# Notes on a two-helix contact with an archaeal thioesterase-domain protein

## How the starting design sits

The target is a thioesterase domain-containing protein from Archaea. Thioesterases as a class cleave thioester bonds. The binder is a 93-residue minibinder.

Target sequence: MENRVEKIMKLSNNLDRLNELFEKNESLYSYLGIKITKIEKGYCQLSLPYSNKITRTGNVVHGGIMMTAVDYAGGITTMTVNDGMDQVTQEVKINFLAPMSKGPFRIEGKVIKPGRTAVIVEIKFYDAEDRLGIIALGTWYVIRDRMIKKND

Starting binder sequence: HSRRERRLRRRFERIDKQYEEVKRMVDRYMSRNDDEEVADELFFYFSELFDLELDVEILFEDDGDDDGDYDDELESALDEFEEIFEKIRELAR

Co-folded model of the target and the binder:
């Protein structure tokens, strides 16, 4: 039986098709224009285009939007090692290091610990000039059991 | 089998339409109901549908070698889509 990791890796060389699937299933992904630009076991790279619709006063990307991109990067990176049923974000600690105004932005996720129940991912957010705007560390909880089976 | 494959692709287009209808049905149900057990079960059904979409995309990408076996697998995946849709409809009724 093929798990989600194996399926994702089979599509890793056809990013257009993989991105179409995420765009179809994640309206916020599609709205922001996020794209997977590279995906390997334990690693992903996303892009986020600049838009004046996602900025705050001063024409910098709103912190909440950057946090959204970080969460997508962590989640997609987790999918490359998650052999369970699904996953949810448990915790993400985000350090904002510099304002981000020069798109497109590059977000990199790297698995630090591919644990059975907790996947730890480091995420970095860069502008088009390779300035580091965020460093983050997060935990994705691996769901291995359906809650329905606990109903007696 | 070329005729069968085109028929299966058209069936998947109809499944995409059903998927959007099912999403709207669930949105209506969740806006009116606060049943955590139903919400949890729906979450897992949508997780299964995502895995099936991956299966279909893989099968469409690899359709060049042995069309008969791929067509059987594709048809099975589309059947499973519709089975899960029915389970969701019963749950979010």
């Amino acid at each position: 039986m093929e798990n989600r990791v194996e399926k994702i890796m089979k599509l890793s060389n056809n990013l257009d098709r993989l991105n179409e699937l995420f765009e179809k299933n994640e309206s916020l992904y599609s709205y922001l224009g996020i794209k997977i630009t590279k995906i390997e076991k334990g690693y992903c790279q996303l892009s986020l285009p600049y838009s004046n619709k996602i900025t705050r006063t001063g024409n910098v990307v709103h912190g909440g939007i950057m946090m959204t991109a970080v969460d997508y990067a962590g989640g997609i990176t987790t999918m490359t090692v998650n052999d369970g049923m699904d996953q949810v974000t448990q915790e993400v600690k985000i350090n904002f290091l510099a304002p981000m105004s020069k798109g497109p932005f590059r977000i990199e996720g790297k698995v630090i610990k591919p644990g059975r129940t907790a996947v730890i991912v480091e995420i970095k957010f860069y502008d088009a000039e390779d300035r580091l705007g965020i460093i983050a560390l997060g935990t994705w909880y691996v769901i291995r059991d359906r809650m329905i089976k606990k109903n007696d | 089998h070329s005729r069968r494959e085109r028929r299966l692709r058209r069936r998947f287009e109809r499944i995409d339409k059903q998927y959007e209808e099912v999403k709207r049905m669930v949105d209506r149900y969740m806006s009116r109901n606060d049943d955590e057990e139903v919400a949890d079960e729906l979450f897992f059904y949508f997780s299964e549908l995502f895995d099936l979409e991956l299966d279909v995309e893989i099968l469409f990408e690899d359709d060049g070698d042995d069309d008969g076996d791929y067509d059987d697998e594709l048809e099975s995946a589309l059947d499973e889509f519709e089975e899960i849709f029915e389970k969701i409809r019963e749950l979010a009724r």

The structures here are models, and each reported effect on binding comes from a computed judgement of the interface, not from an experiment.

Two binder helices make the contact. On helix 1, Asp16 forms a salt bridge with target Lys24, Tyr19 hydrogen-bonds to target Asn25, and Lys23 hydrogen-bonds to the backbone of Lys24. Helix 2 covers more ground. Its Phe43 and Phe44 lie against target strand residues Met85, Asp86 and Ile143, while Ser47 hydrogen-bonds to Arg4, Asp86 and the backbone of Met85. Further along, Phe50 packs against Arg4, Leu21, Phe22 and Asn25, and Leu54 against Lys7, Ile8 and Leu21. Glu57 pairs with Arg17, and Glu61 hydrogen-bonds to Asn14.

## Along helix 2, from the target's loops to its helices

Tyr45→Pro and Glu57→Met on the binder: predicted binding is flat vs. the best design so far, which stays as it was. Both positions are on helix 2. Tyr45 only grazes target Arg146, and Pro45 makes no lasting contact. Glu57 packs on Leu11 and Arg17 and holds a salt bridge with Arg17; Met57 rests on Glu20 and Leu21 instead. Asp40 also loses its packing on Met147. New nonpolar contact from Met57 may offset the lost charge pairing, though the two replacements are not separated.

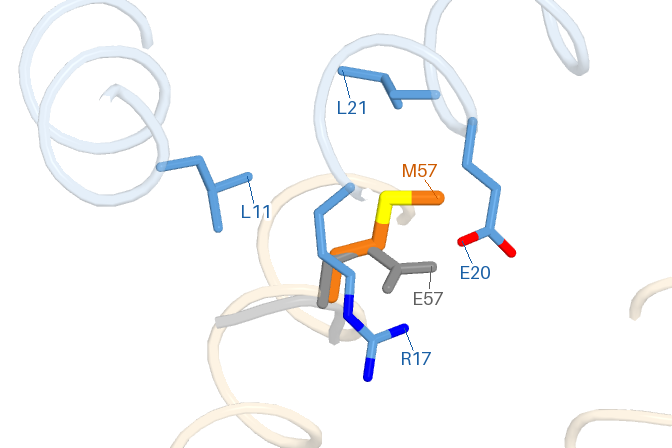
Close-up of Glu57→Met with target Leu11, Arg17, Glu20 and Leu21; the old side chain is gray, the new one orange and the target's residues blue. In every panel, a dashed line is a polar contact in that particular model; a bond that most other predictions lack is treated as absent in the text.

Flag on Glu61→Gln: a possible affinity gain is predicted, and the replacement is carried forward. Glu61, on helix 2, hydrogen-bonds to target Asn14 and packs on it. Gln61 keeps the hydrogen bond and adds another to the backbone of Lys10. Asp40 loses its packing on Met147. A neutral side chain that can still hydrogen-bond probably suits this spot better than a charged one.

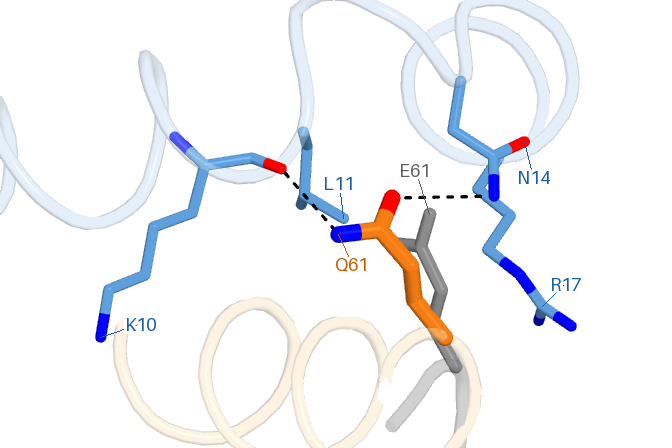
Close-up of Glu61→Gln with target Lys10, Leu11, Asn14 and Arg17.

In this binder, Asp40→Ala is predicted not to alter binding, so the best design so far is unchanged. Asp40, on helix 2, hydrogen-bonds to the backbone of target Ile148 and packs on that residue. Ala40 has no lasting contact, and Glu37 also loses its packing on Ile148. Meanwhile Glu48 gains a salt bridge with Arg146, which may compensate for what is lost.

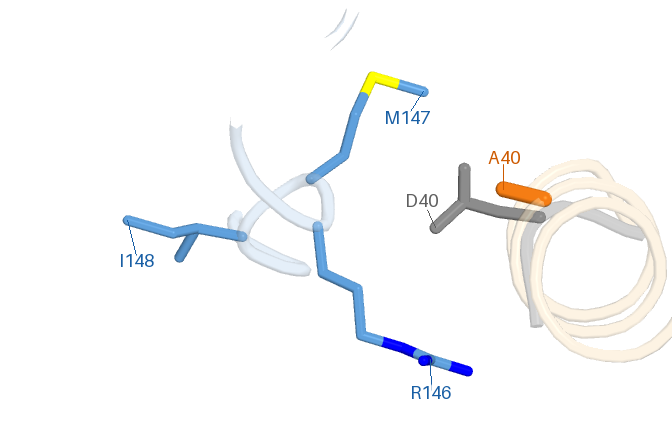
Close-up of Asp40→Ala with target Arg146, Met147 and Ile148.

It is the Leu54→Gln, Gln61→Tyr variant whose binding to the target is assessed here, and that binding is predicted to be far weaker than that of the best design so far, which is kept. Both positions are on helix 2. Leu54 packs on target Lys7, Ile8 and Leu21; Gln54 touches only Leu11. Gln61 gives up its hydrogen bonds to Asn14 and the Lys10 backbone, and Tyr61 packs on Asn14 and Arg17. Phe50 gains Asn25 but loses Arg4, and Ser47 loses both its side-chain and backbone hydrogen bonds to Arg4. A polar side chain in place of Leu54 is a likely contributor, but the pair hides each share.

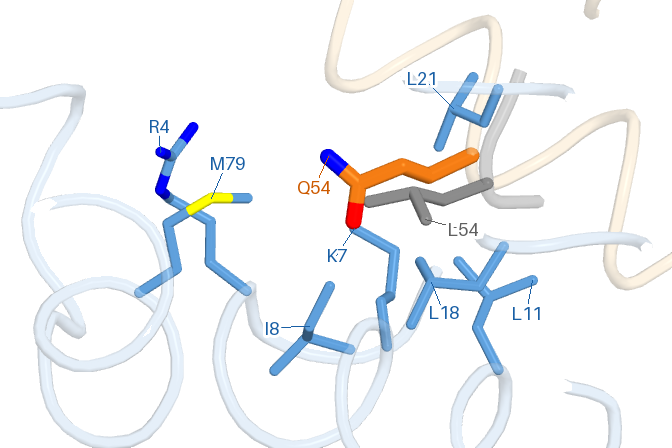
Close-up of Leu54→Gln with target Arg4, Lys7, Ile8, Leu11, Leu18, Leu21 and Met79.

Affinity annotation (Glu36→Ala, Phe50→Leu): no departure from the best design so far is predicted, and neither replacement is carried forward. On helix 2, residue 36 just brushes target Ile148 before and after. Phe50 packs on Arg4, Leu21, Phe22 and Met79, whereas Leu50 keeps only Arg4. Ser47 loses its hydrogen bond to Asp86. In exchange, Lys23 hydrogen-bonds to Asn25, and Asp40 gains a salt bridge with Arg146 and a hydrogen bond to the backbone of Met147. These new polar contacts may balance the smaller nonpolar one.

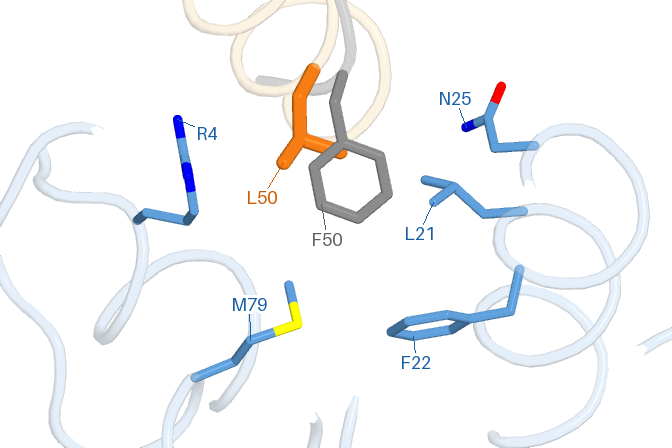
Close-up of Phe50→Leu with target Arg4, Leu21, Phe22, Asn25 and Met79.

## Where helix 1 meets target Leu21 and Lys24

For the Phe12→Trp, Glu53→Gly variant, the interface with the target is predicted to bind better, and both replacements are carried forward. Phe12, on helix 1, makes no lasting contact. Trp12 packs on target Leu21 and Lys24, and its backbone hydrogen-bonds to Lys24. On helix 2, Glu53 gives up a salt bridge with Lys24, a hydrogen bond to Asn25 and packing on Leu21; Gly53 only skims Leu21. Elsewhere, Lys23 hydrogen-bonds to the backbone of Asn25, Phe43 reaches Val88 and Phe50 reaches Asn25. The large aromatic surface of Trp12 plausibly helps, but this pair does not show how much either replacement contributes.

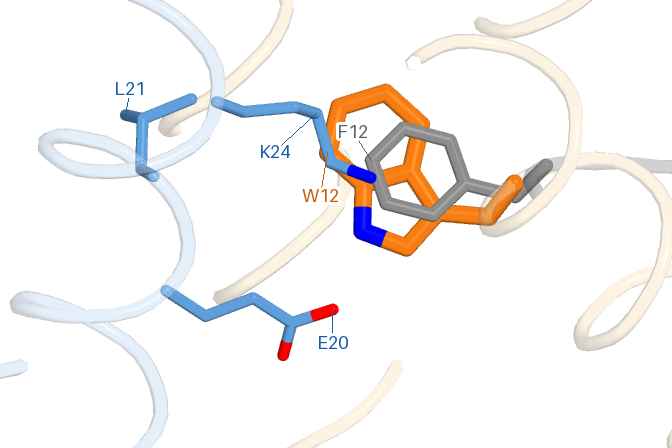
Close-up of Phe12→Trp with target Glu20, Leu21 and Lys24, the old binder laid onto the new pose.

Asp16→Gln and Ser47→Ile on the binder: predicted binding is down vs. the best design so far, which stays in place. Asp16, on helix 1, packs on target Lys24 and pairs with its charge; Gln16 scarcely meets it. Ser47, on helix 2, hydrogen-bonds to Arg4, Asp86 and the backbone of Met85, while Ile47 merely packs on Asp86. Trp12 loses all its contacts with Leu21 and Lys24. Loss of charge at 16 and of polarity at 47 could each contribute.

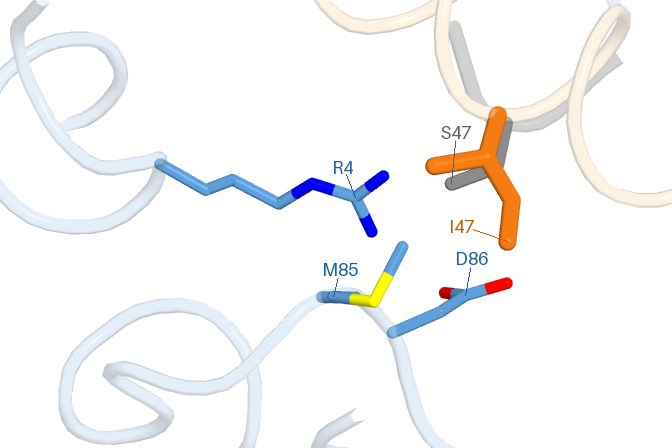
Close-up of Ser47→Ile with target Arg4, Met85 and Asp86.

## The Phe50 site and its surroundings

Flag on Phe50→Val: a possible affinity loss is predicted, and the best design so far is retained. From helix 2, Phe50 packs on target Arg4, Leu21, Phe22, Asn25 and Met79; Val50 keeps only Arg4. Phe43 loses Val88, Phe44 loses Ile143 and Ser47 loses its hydrogen bond to Asp86, while Glu57 gains packing on Glu20. Val is probably too small to fill the space, though Leu50 also kept only Arg4 without a predicted loss in an earlier background.

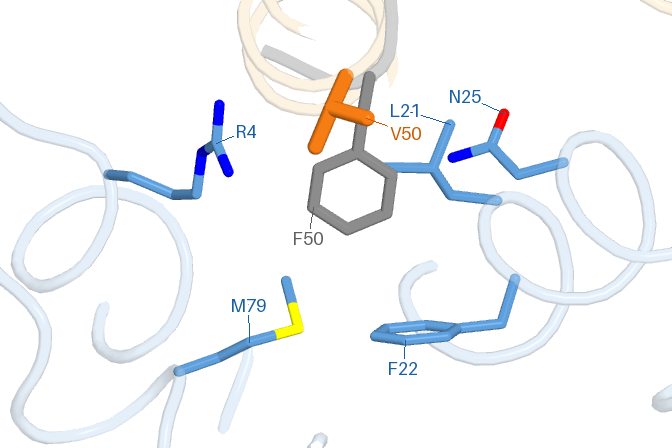
Close-up of Phe50→Val with target Arg4, Leu21, Phe22, Asn25 and Met79.

In this binder, Lys23→Ala and Glu37→Met are predicted not to alter binding, and neither is carried forward. Lys23, on helix 1, hydrogen-bonds to the backbone of target Asn25; Ala23 makes no lasting contact. At 37, on helix 2, both Glu and Met make only slight contact with Ile148. Glu57 gains packing on Glu20. The lost Lys23 hydrogen bond seems to matter little in this pairing.

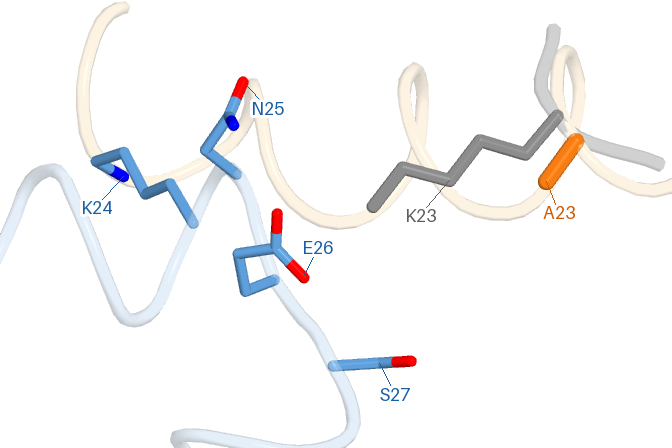
Close-up of Lys23→Ala with target Lys24, Asn25, Glu26 and Ser27.

## The Leu54 and Glu57 stretch, and back to helix 1

It is the Leu54→Asn, Glu57→Phe variant whose binding to the target is assessed here, and that binding is predicted to be far weaker than that of the best design so far, which stands. In the old helix 2, Leu54 packs on target Lys7, Ile8 and Leu21, and Glu57 packs on Leu11 and Arg17 with a salt bridge to Arg17, despite the like charge of nearby Glu20. The variant's placement on the target is too uncertain for its new contacts to be read. Polar Asn54 beside nonpolar neighbors is a plausible problem, but Phe57 may share the blame.

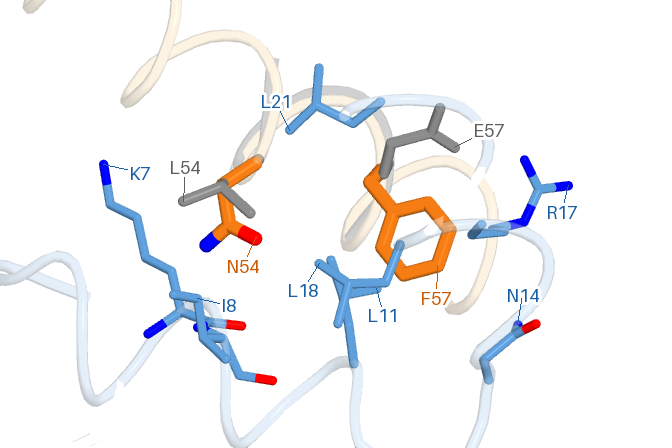
Close-up of Glu57→Phe and Leu54→Asn with target Lys7, Ile8, Leu11, Asn14, Arg17, Leu18 and Leu21, the variant laid onto the earlier design's pose.

Affinity annotation (Trp12→Asp): a decline from the best design so far is predicted, so Trp12 stays. On helix 1, Trp12 packs on target Leu21 and Lys24 and makes a backbone hydrogen bond to Lys24. Asp12 instead forms a salt bridge with Arg17. Lys23 loses its hydrogen bond to the Asn25 backbone and Gln61 its packing on Leu11, while Glu41 gains Lys150 and Glu57 gains Leu21. The new charge pair probably does not repay the lost aromatic packing.

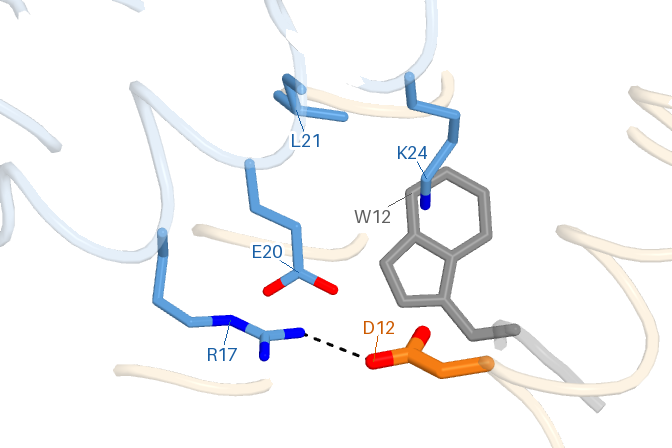
Close-up of Trp12→Asp with target Arg17, Glu20, Leu21 and Lys24.

For the Leu54→Lys, Gln61→Thr variant, the interface with the target is predicted to bind far worse, and the best design so far remains. On helix 2, Leu54 packs on target Lys7, Ile8 and Leu21; Gln61 packs on Leu11 and hydrogen-bonds to Asn14 and the Lys10 backbone. No trustworthy placement emerges for the variant, so its replacement contacts are unknown. A positive charge at 54, near Lys7, is a likely handicap, with the share of Thr61 unresolved.

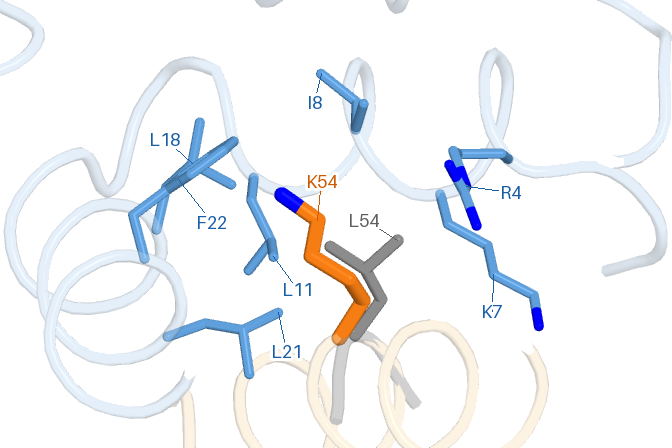
Close-up of Leu54→Lys with target Arg4, Lys7, Ile8, Leu11, Leu18, Leu21 and Phe22, the variant laid onto the earlier design's pose.

Tyr19→Trp and Phe50→Tyr on the binder: predicted binding is down vs. the best design so far, which is kept. Tyr19, on helix 1, hydrogen-bonds to target Asn25; Trp19 packs on Leu21, Lys24 and Asn25 instead. On helix 2, Tyr50 keeps Arg4 and Leu21 but loses Phe22, Asn25 and Met79. Phe43 loses Asp86, Val88 and Ile143, and Glu57 gains Glu20. The added polarity of Tyr50 may suit the nonpolar neighbors less well, though Trp19 could also contribute.

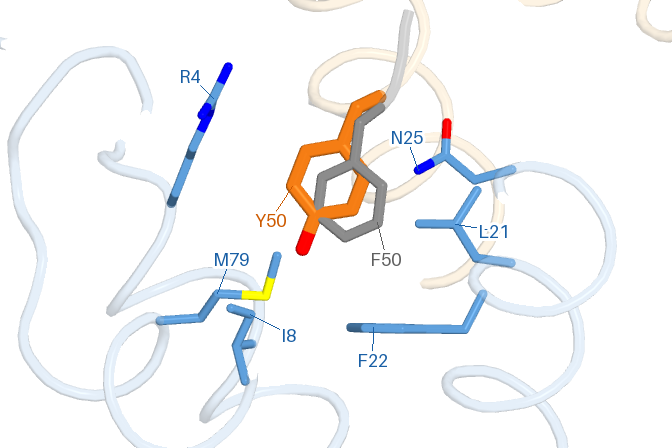
Close-up of Phe50→Tyr with target Arg4, Ile8, Leu21, Phe22, Asn25 and Met79.

## Around target Arg17

Flag on Glu57→Tyr and Phe60→Arg: a possible affinity loss is predicted, and neither replacement is adopted. Both positions are on helix 2. Glu57 packs on target Leu11 and Arg17 and pairs with Arg17; Tyr57 packs on those two plus Glu20 and Leu21, without the salt bridge. Phe60 packs on Arg17, whereas Arg60 sets a like charge near it. Trp12 loses Leu21 and its backbone hydrogen bond to Lys24, and Lys23 loses the Asn25 backbone. Less favorable charge around Arg17 probably outweighs the broader packing.

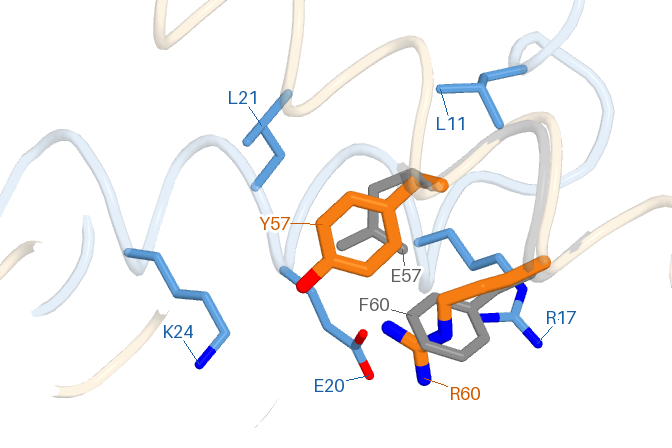
Close-up of Glu57→Tyr and Phe60→Arg with target Leu11, Arg17, Glu20, Leu21 and Lys24.

In this binder, Glu57→Val and Gln61→Leu are predicted to reduce binding, and the best design so far is unchanged. On helix 2, Val57 keeps the packing of Glu57 on target Leu11 and Arg17 but not its salt bridge. Gln61 loses its hydrogen bonds to Asn14 and the Lys10 backbone; Leu61 packs on Leu11, Asn14 and Arg17. Phe60 lets go of Arg17. Nonpolar packing probably does not replace the lost polar contacts, whichever position matters more.

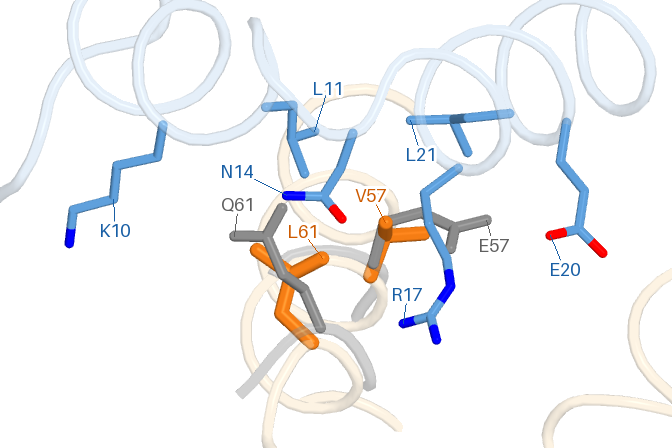
Close-up of Gln61→Leu and Glu57→Val with target Lys10, Leu11, Asn14, Arg17, Glu20 and Leu21.

It is the Phe44→Met, Glu57→Lys variant whose binding to the target is assessed here, and that binding is predicted to be far weaker than that of the best design so far, which is retained. On helix 2, Phe44 packs on target Met85, Ile143 and Arg146; Met44 keeps only Arg146. Lys57 exchanges the salt bridge with Arg17 for one with Glu20, while packing on Leu11, Arg17 and Leu21. The whole binder shifts, and Trp12 loses its contacts with Leu21 and Lys24. Positive charge beside Arg17 may contribute, but the shift and the paired replacement prevent a clean assignment.

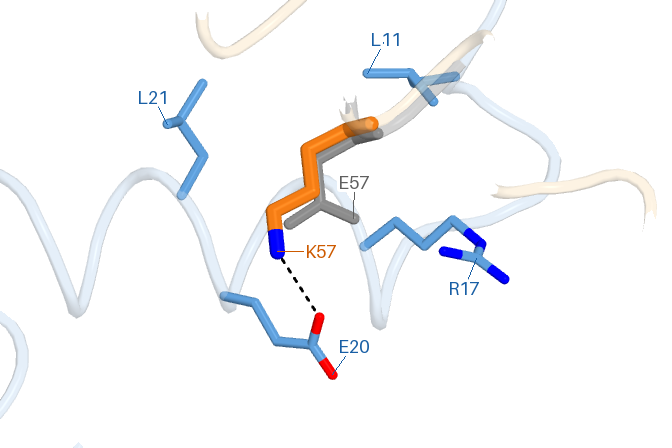
Close-up of Glu57→Lys with target Leu11, Arg17, Glu20 and Leu21.

## The finished interface

The overall best design carries Phe12→Trp, Glu53→Gly and Glu61→Gln. It is predicted to bind far better than the starting design, and its modelled interface is confident.

Final binder sequence: HSRRERRLRRRWERIDKQYEEVKRMVDRYMSRNDDEEVADELFFYFSELFDLGLDVEILFQDDGDDDGDYDDELESALDEFEEIFEKIRELAR

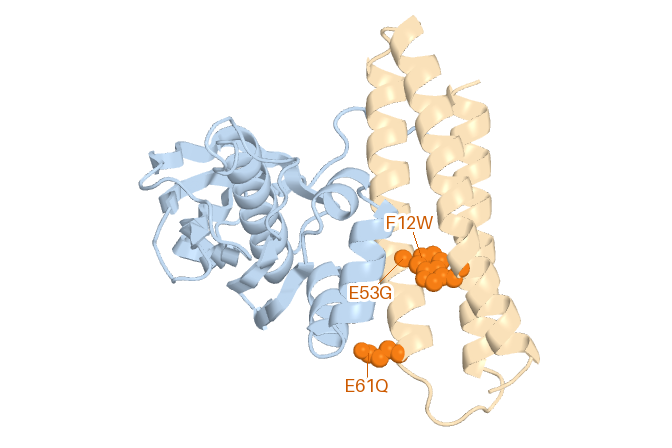
The whole final complex, with the target pale blue, the binder pale orange and the side chains that differ from the start shown as orange spheres.

## What this target wants from a binder

The predictions favor a nonpolar core on helix 2. Position 54 calls for Leu against Lys7, Ile8 and Leu21: Gln, Asn and Lys all accompany large predicted losses, though always alongside a second replacement. Position 50 favors a large nonpolar side chain. Val alone is predicted to weaken binding, Leu was tolerated in an earlier background, and Tyr did poorly in a pair.

On helix 1, Trp12 suits Leu21 and Lys24, and exchanging it for Asp alone is predicted to cost binding. Its advantage over Phe is not isolated, because Gly53 arrived with it.

At 61, a neutral side chain able to hydrogen-bond near Lys10 and Asn14 is favored: Gln improves on Glu by itself, while Tyr, Thr and Leu appear only in weaker pairs. At 57, Glu opposite Arg17 is a sensible default. Met was tolerated in a pair, but Phe, Tyr, Val and Lys all came with predicted losses in pairs. Added positive charge near Arg17 is best avoided.

Asp16 and Ser47 are worth keeping, although their replacements were tried only together. Asp40 looks free to change, and Lys23 probably does too, since their Ala variants are predicted to leave binding about level.